Q: What are the target and the starting binder?

A: The target is the toxin YoeB from Balneolaceae: MALNVLWTQSAQTDRIRLYRFWNKKTGDKDYSRTIHQLIEDKLFQTRLFPDCGLETERKDVRYHLIEKQYKLFYSVRNESIIILRLSGTWND

The starting design is a 91-residue minibinder: MESLSEVAKKVIAKLEENFGKGDEDAREFFRVLKAYLSKDDKSEEDDDKLLEELEVIRKKLSKKYSPSNKEYKIYKAMIDVLEDEIKRKKQ

In silico complex, binder last:
């Protein structure tokens, strides 16, 4: 198993808001469960390939796209992947 | 930003780290990647061929393993990271 994954408080809040948004909009948990699994798959991929995310203006920050519209921002520090933010249309 | 060739080299390293030399699926994956890396001046056709071969491997593995199988999840991550880069190049 590769690096540990640690979620910041901000990123945890972002994720909860994304799930709540879709649960409310669709009336069930099916799509939020799908997004959850896509995030988990991407995290597993990132643990194996931590430097394959898209670059940002900050050299220490990368991101992955989820469903072409959500940016999962992360940093690699001390053998850990630190999830910084989950950004998308729900928080505009 | 890493090139597709750089991602392929990282996947080869992970194949060697995670699977034994006798693992037939790992050997097939390794052969596919080595063939891609052996080409000079890689073209869009070379990238498309790699994508096709990755999908063949994905389908074979998805029939062999349950979605929760640890080895399958590793293979899936390897295929996904390569396909992410192929798709990004086409943008």
């Amino acid at each position: 198993m590769a690096l540990n994954v640690l979620w910041t408080q901000s990123a945890q809040t972002d994720r909860i808001r994304l799930y709540r948004f879709w649960n409310k909009k669709t009336g069930d948990k099916d799509y939020s469960r799908t997004i959850h699994q896509l995030i988990e798959d991407k995290l597993f991929q990132t643990r194996l390939f931590p430097d394959c995310g898209l670059e940002t203006e900050r050299k220490d920050v990368r991101y992955h796209l989820i469903e072409k519209q959500y940016k999962l921002f992360y940093s690699v520090r001390n053998e850990s992947i630190i999830i910084l933010r989950l950004s998308g249309t729900w928080n505009d | 930003m890493e090139s597709l060739s750089e991602v392929a080299k990282k996947v080869i390293a992970k194949l060697e780290e995670n699977f034994g030399k006798g693992d037939e699926d790992a050997r097939e994956f390794f052969r596919v990647l080595k063939a891609y890396l052996s080409k000079d001046d890689k073209s869009e056709e070379d990238d498309d061929k790699l994508l096709e071969e990755l999908e063949v491997i994905r389908k074979k593995l998805s029939k062999k393993y349950s979605p929760s199988n640890k080895e399958y999840k590793i293979y899936k991550a390897m295929i996904d990271v390569l396909e992410d880069e192929i798709k990004r190049k086409k943008q």

Q: Where do they meet?

A: The target offers a helix bearing K42, F44, Q45 and L48, a loop stretch from F49 to E55, and a nearby strand with H64 and L65. The binder uses mainly helix 1 (K10, V11, K14) and helix 4 (K73 to R88). All structures and outcomes here are computed, not measured.

Q: Does E2I/V81A improve recognition of the target?

A: No, predicted recognition is far worse, with no reliable bound arrangement. Binder E2, in the N-terminal loop, sits near the like-charged target D51, while V81 rests against target Q45, F49 and C52. Alanine may leave that space underfilled, though the two substitutions cannot be separated.

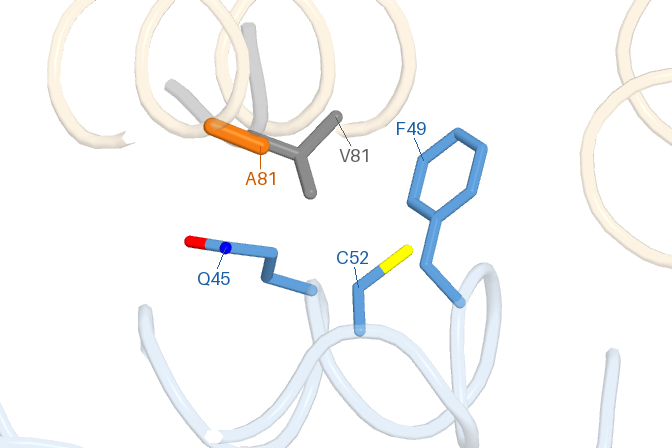
V81A, overlaid on the earlier pose, beside target Q45, F49 and C52, with the old side chain gray, the new one orange and target residues blue. These views use one predicted model apiece and draw its polar contacts as dashes; the discussion ignores those that don't recur across predictions.

Q: Is binding lower or higher after A77L/R88F?

A: Much lower in the prediction, which finds no convincing complex. Binder A77 lies against target F44 and Q45, where leucine may be too bulky. R88F also changes the binder's contact with target L54.

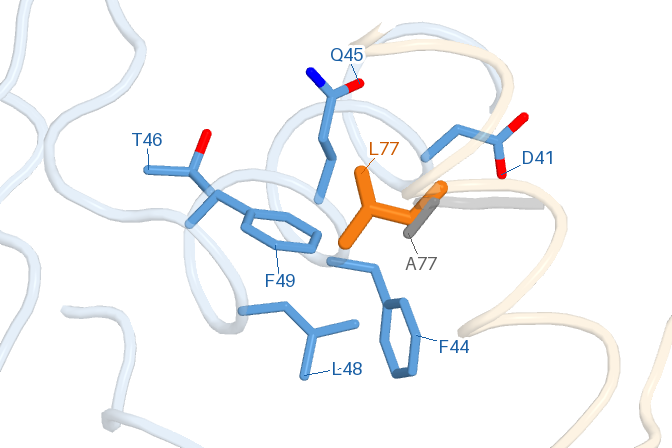
A77L, overlaid on the earlier pose, near target F44, Q45, L48 and F49.

Q: Determine whether binding rises after V11I/A77K.

A: No, predicted binding falls sharply, and the binder's placement becomes uncertain. Isoleucine enlarges binder V11 against target F49, and lysine puts a long, charged chain in alanine's place. Either could crowd the interface.

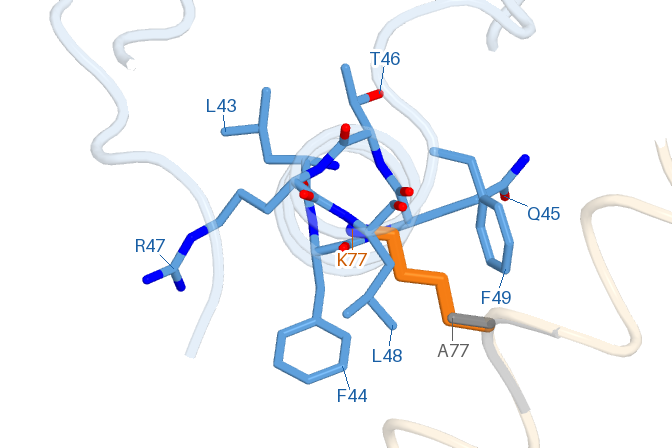
A77K, overlaid on the earlier pose, near target F44, Q45, L48 and F49.

Q: Summarise the binding consequence of A77Q/V81I.

A: Greatly reduced predicted binding, again without a dependable pose. Both substitutions add bulk where helix 4 meets target Q45 and its neighbours, which suggests there is little spare room.

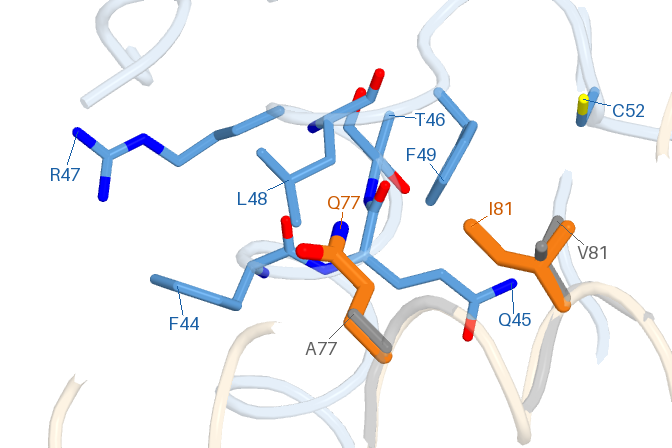
A77Q/V81I, overlaid on the earlier pose, near target F44, Q45, F49 and C52.

Q: Does M78G/E85R improve recognition?

A: Yes, predicted recognition improves, and this becomes the working design. Binder E85 has no steady partner, whereas R85 hydrogen-bonds to the backbone of target C52 and G53, lies against L54 and forms a salt bridge with E55, although it nears the like-charged R62. G78 gives up most of methionine's contact with target F49. Elsewhere, binder V7 gains target C52 and binder K76 loses target D41. The arginine plausibly drives the gain, but no variant isolates it.

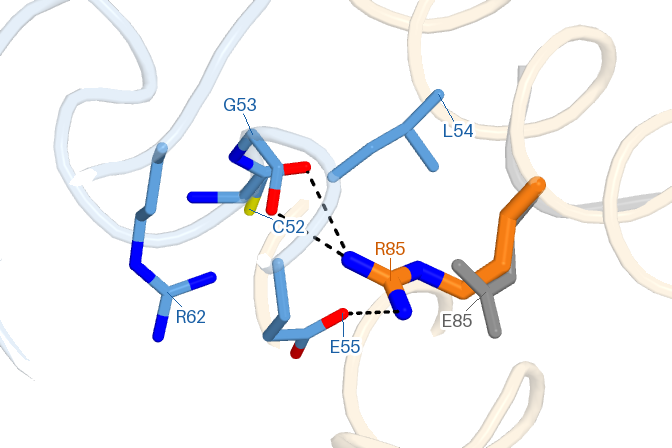
E85R, with the old binder overlaid on the new pose, beside target C52, G53, L54, E55 and R62.

Q: Is binding lower or higher after K70F/D80E?

A: Neither; it is predicted to be essentially the same, so the working design stays. F70 settles against target F44, which the lysine only grazes, and E80 keeps the aspartate's salt bridge to target K42. The added aromatic contact brings no evident benefit.

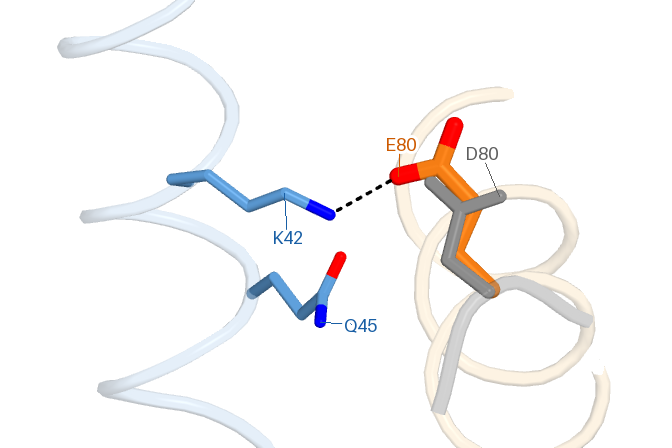
D80E beside target K42 and Q45.

Q: Determine whether binding rises after A77S/D84W.

A: No, it falls in the prediction. S77 touches target Q45 and F49, as alanine now does. W84 leans on target L54, where the aspartate makes only glancing contact, but binder E2 loses its backbone hydrogen bond to target E55, and K10 leaves target C52. The large ring may shift the binder, or serine may be too polar for its spot.

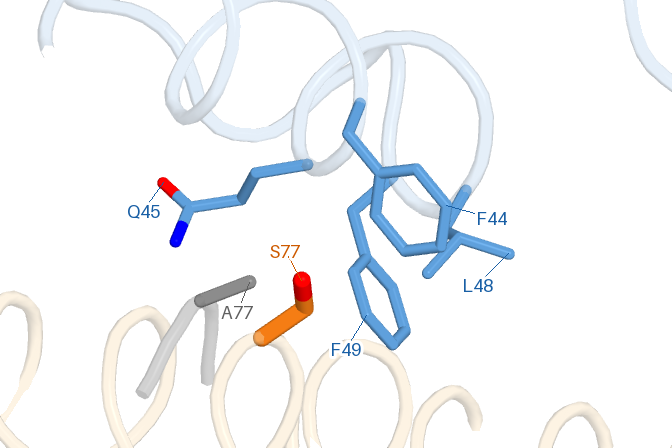
A77S beside target F44, Q45, L48 and F49.

Q: Summarise the binding consequence of K70L/A77M.

A: Greatly reduced predicted binding, with no trustworthy complex. Binder K70 hardly reaches target F44 and accepted phenylalanine earlier, so suspicion falls on methionine. Even a flexible chain seems too large at 77.

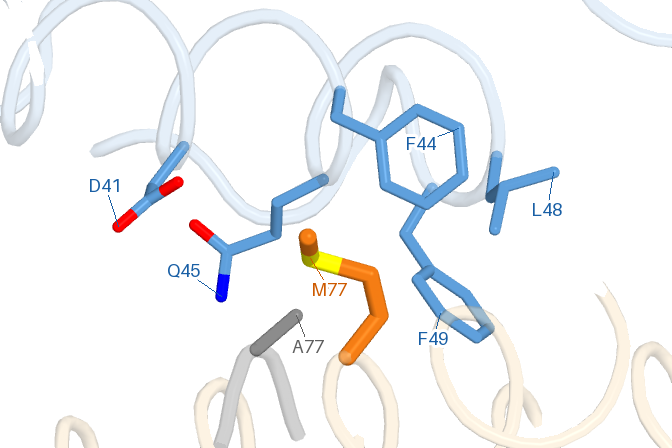
A77M near target F44, Q45, L48 and F49.

Q: Does K10L/V11I improve recognition?

A: No, predicted recognition is far worse, and no clear pose emerges. Binder K10 lies along target D51 and C52 and forms a salt bridge with D51, which leucine cannot do. V11I, against target F49, also appeared in an earlier poor variant, so either may be responsible.

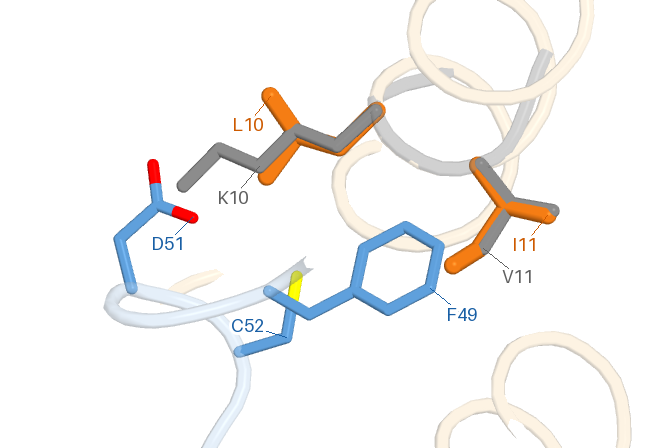
K10L/V11I, overlaid on the earlier pose, beside target F49, D51 and C52.

Q: Is binding lower or higher after R85N/R88E?

A: Neither; the prediction is about level, and the working design stays. Of the arginine's contacts, N85 keeps only the hydrogen bond to the target C52 backbone. E88 still touches target L54 but loses the bond to the E55 backbone. Meanwhile, binder D84 engages target K42 and Q45, which may compensate. The salt bridge from 85 thus seems dispensable here.

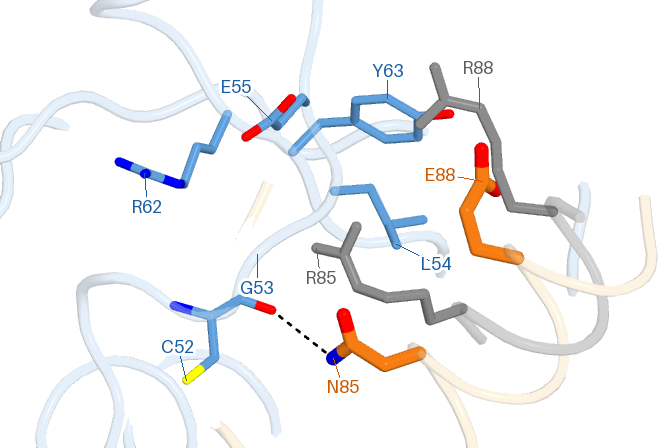
R85N/R88E near target C52, G53, L54 and E55.

Q: Determine whether binding rises after K10R/V81Q.

A: No, predicted binding falls steeply, with no reliable placement. Arginine keeps the charge that pairs with target D51, so glutamine is the likelier cause. It puts a longer, polar chain where valine fits against target F49 and C52.

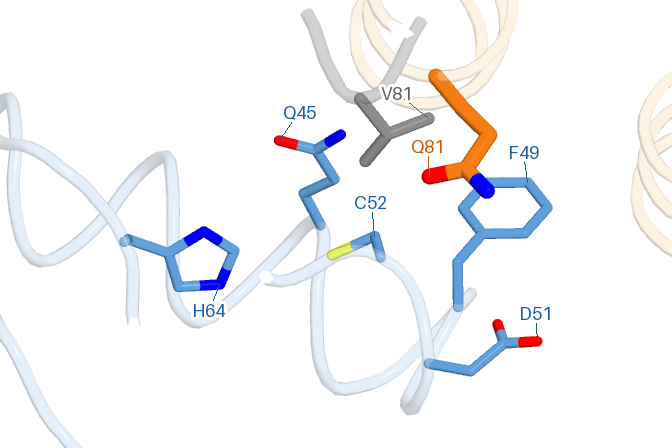
V81Q near target Q45, F49, D51 and C52.

Q: Summarise the binding consequence of D84E/R88Y.

A: Enhanced predicted binding, making this the working design. One carbon longer than aspartate, E84 lies against target L54 and H64 and hydrogen-bonds to H64 and the L65 backbone. Y88 keeps the contact with L54 but drops the bond to the E55 backbone, and binder D80 loses its salt bridge to target K42. Reaching the strand probably helps, though tyrosine may contribute.

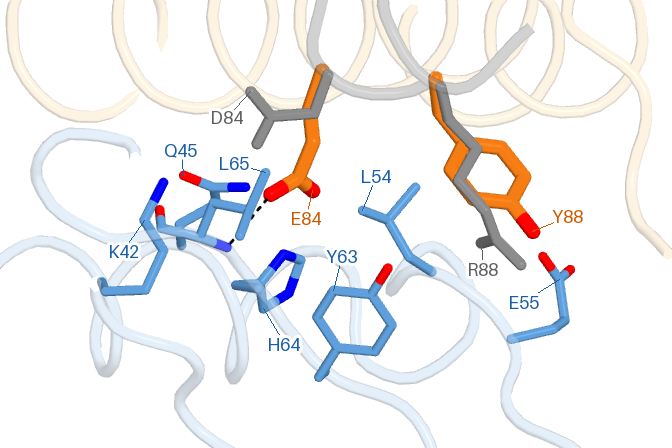
D84E/R88Y near target L54, E55, H64 and L65.

Q: Does K73F/E84F improve recognition?

A: No, predicted recognition is far worse. F73 touches target F44, as the lysine does. F84 keeps contact with target L54, but its ring cannot make the hydrogen bonds to H64 and L65, a likely cost. Binder E2 and K10 also lose contacts with the target loop.

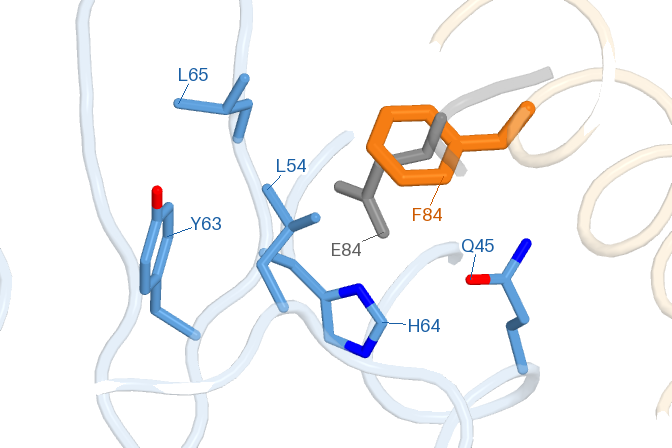
E84F near target L54, H64 and L65.

Q: Is binding lower or higher after D80H/E84S?

A: Lower, as modelled. Position 80 only skims the target with either side chain. S84 scarcely reaches target L54 and loses the bonds to H64 and L65, suggesting that 84 needs length as well as polarity.

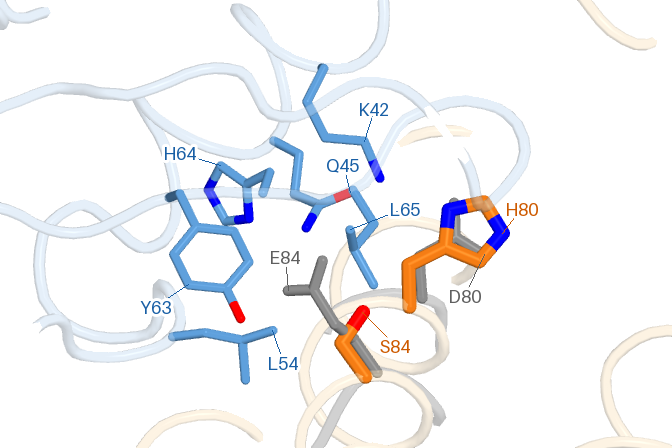
D80H/E84S near target K42, Q45, L54, H64 and L65.

Q: Determine whether binding rises after K14W/A77S.

A: No, predicted binding falls. W14 still meets target L48 and F49, and S77 still meets Q45 and F49, so the contacts do not explain the drop. Both variants carrying A77S fare worse, which casts some doubt on serine.

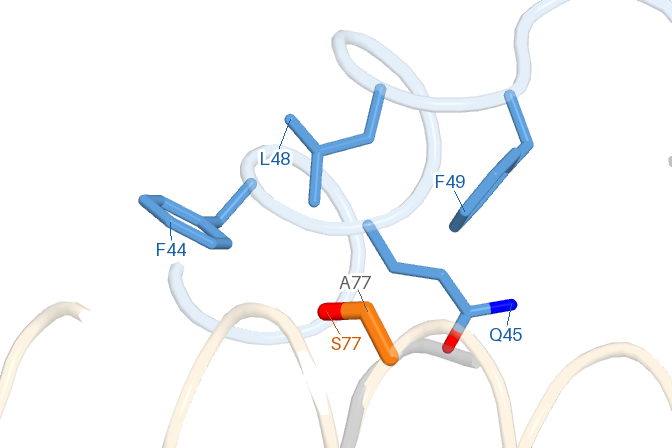
A77S beside target F44, Q45, L48 and F49.

Q: Summarise the binding consequence of E2I/V81T.

A: Enhanced predicted binding, and the variant is carried forward. I2 keeps the backbone hydrogen bond to target E55 while removing a negative charge near D51 and E55. Threonine, shaped like valine, stays against target F49 and C52 and adds a hydrogen bond to Q45. Binder Y88 also gains a bond to the E55 backbone. E2I fared badly alongside V81A, which points to alanine as the problem there, although the rest of the binder has since changed.

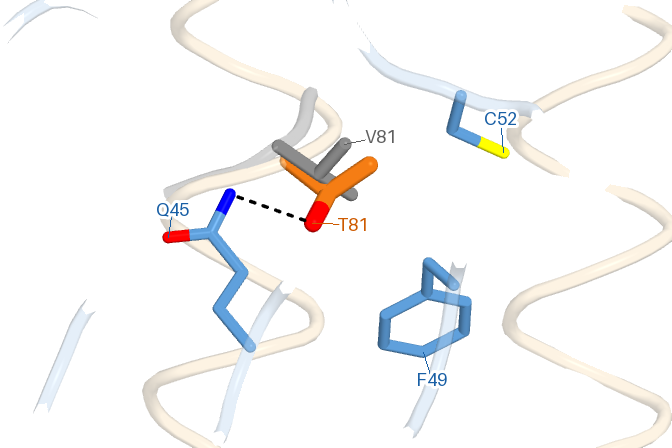
V81T beside target Q45, F49 and C52.

Q: Which design is best overall?

A: That last one, which carries E2I/M78G/V81T/D84E/E85R/R88Y and is predicted to bind far better than the start, with a confidently modelled interface: MISLSEVAKKVIAKLEENFGKGDEDAREFFRVLKAYLSKDDKSEEDDDKLLEELEVIRKKLSKKYSPSNKEYKIYKAGIDTLEERIKYKKQ

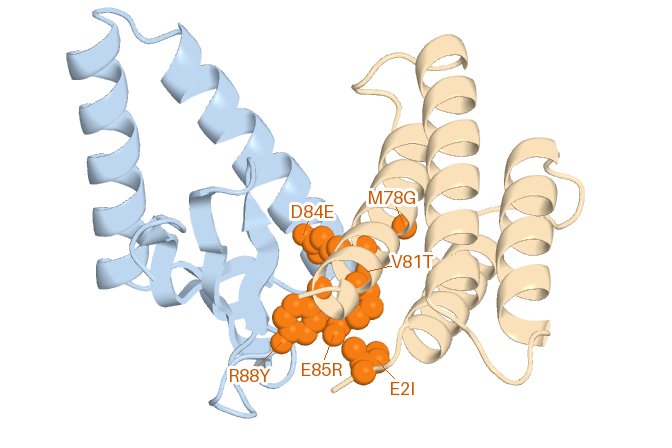
The final complex, with the target pale blue, the binder pale orange and the side chains that differ from the start as orange spheres.

Q: What does this target want from a binder?

A: The predictions favor a close fit around target F44, Q45, L48 and F49, supplied by binder V11, K14, K73, I74, A77 and T81. They favor alanine at 77 and a valine-sized side chain at 81, with threonine able to bond to Q45.

Along the target's acidic loop, they favor lysine at 10 for D51, an uncharged residue at 2, and a hydrogen-bond donor at 85 for the C52 backbone. Glutamate at 84 reaches target H64, while tyrosine at 88 covers L54.

They disfavor anything larger at 77, a change of size at 81, isoleucine at 11, and aromatic or short replacements at 84. Because substitutions always come in pairs, these preferences for single positions remain inferences.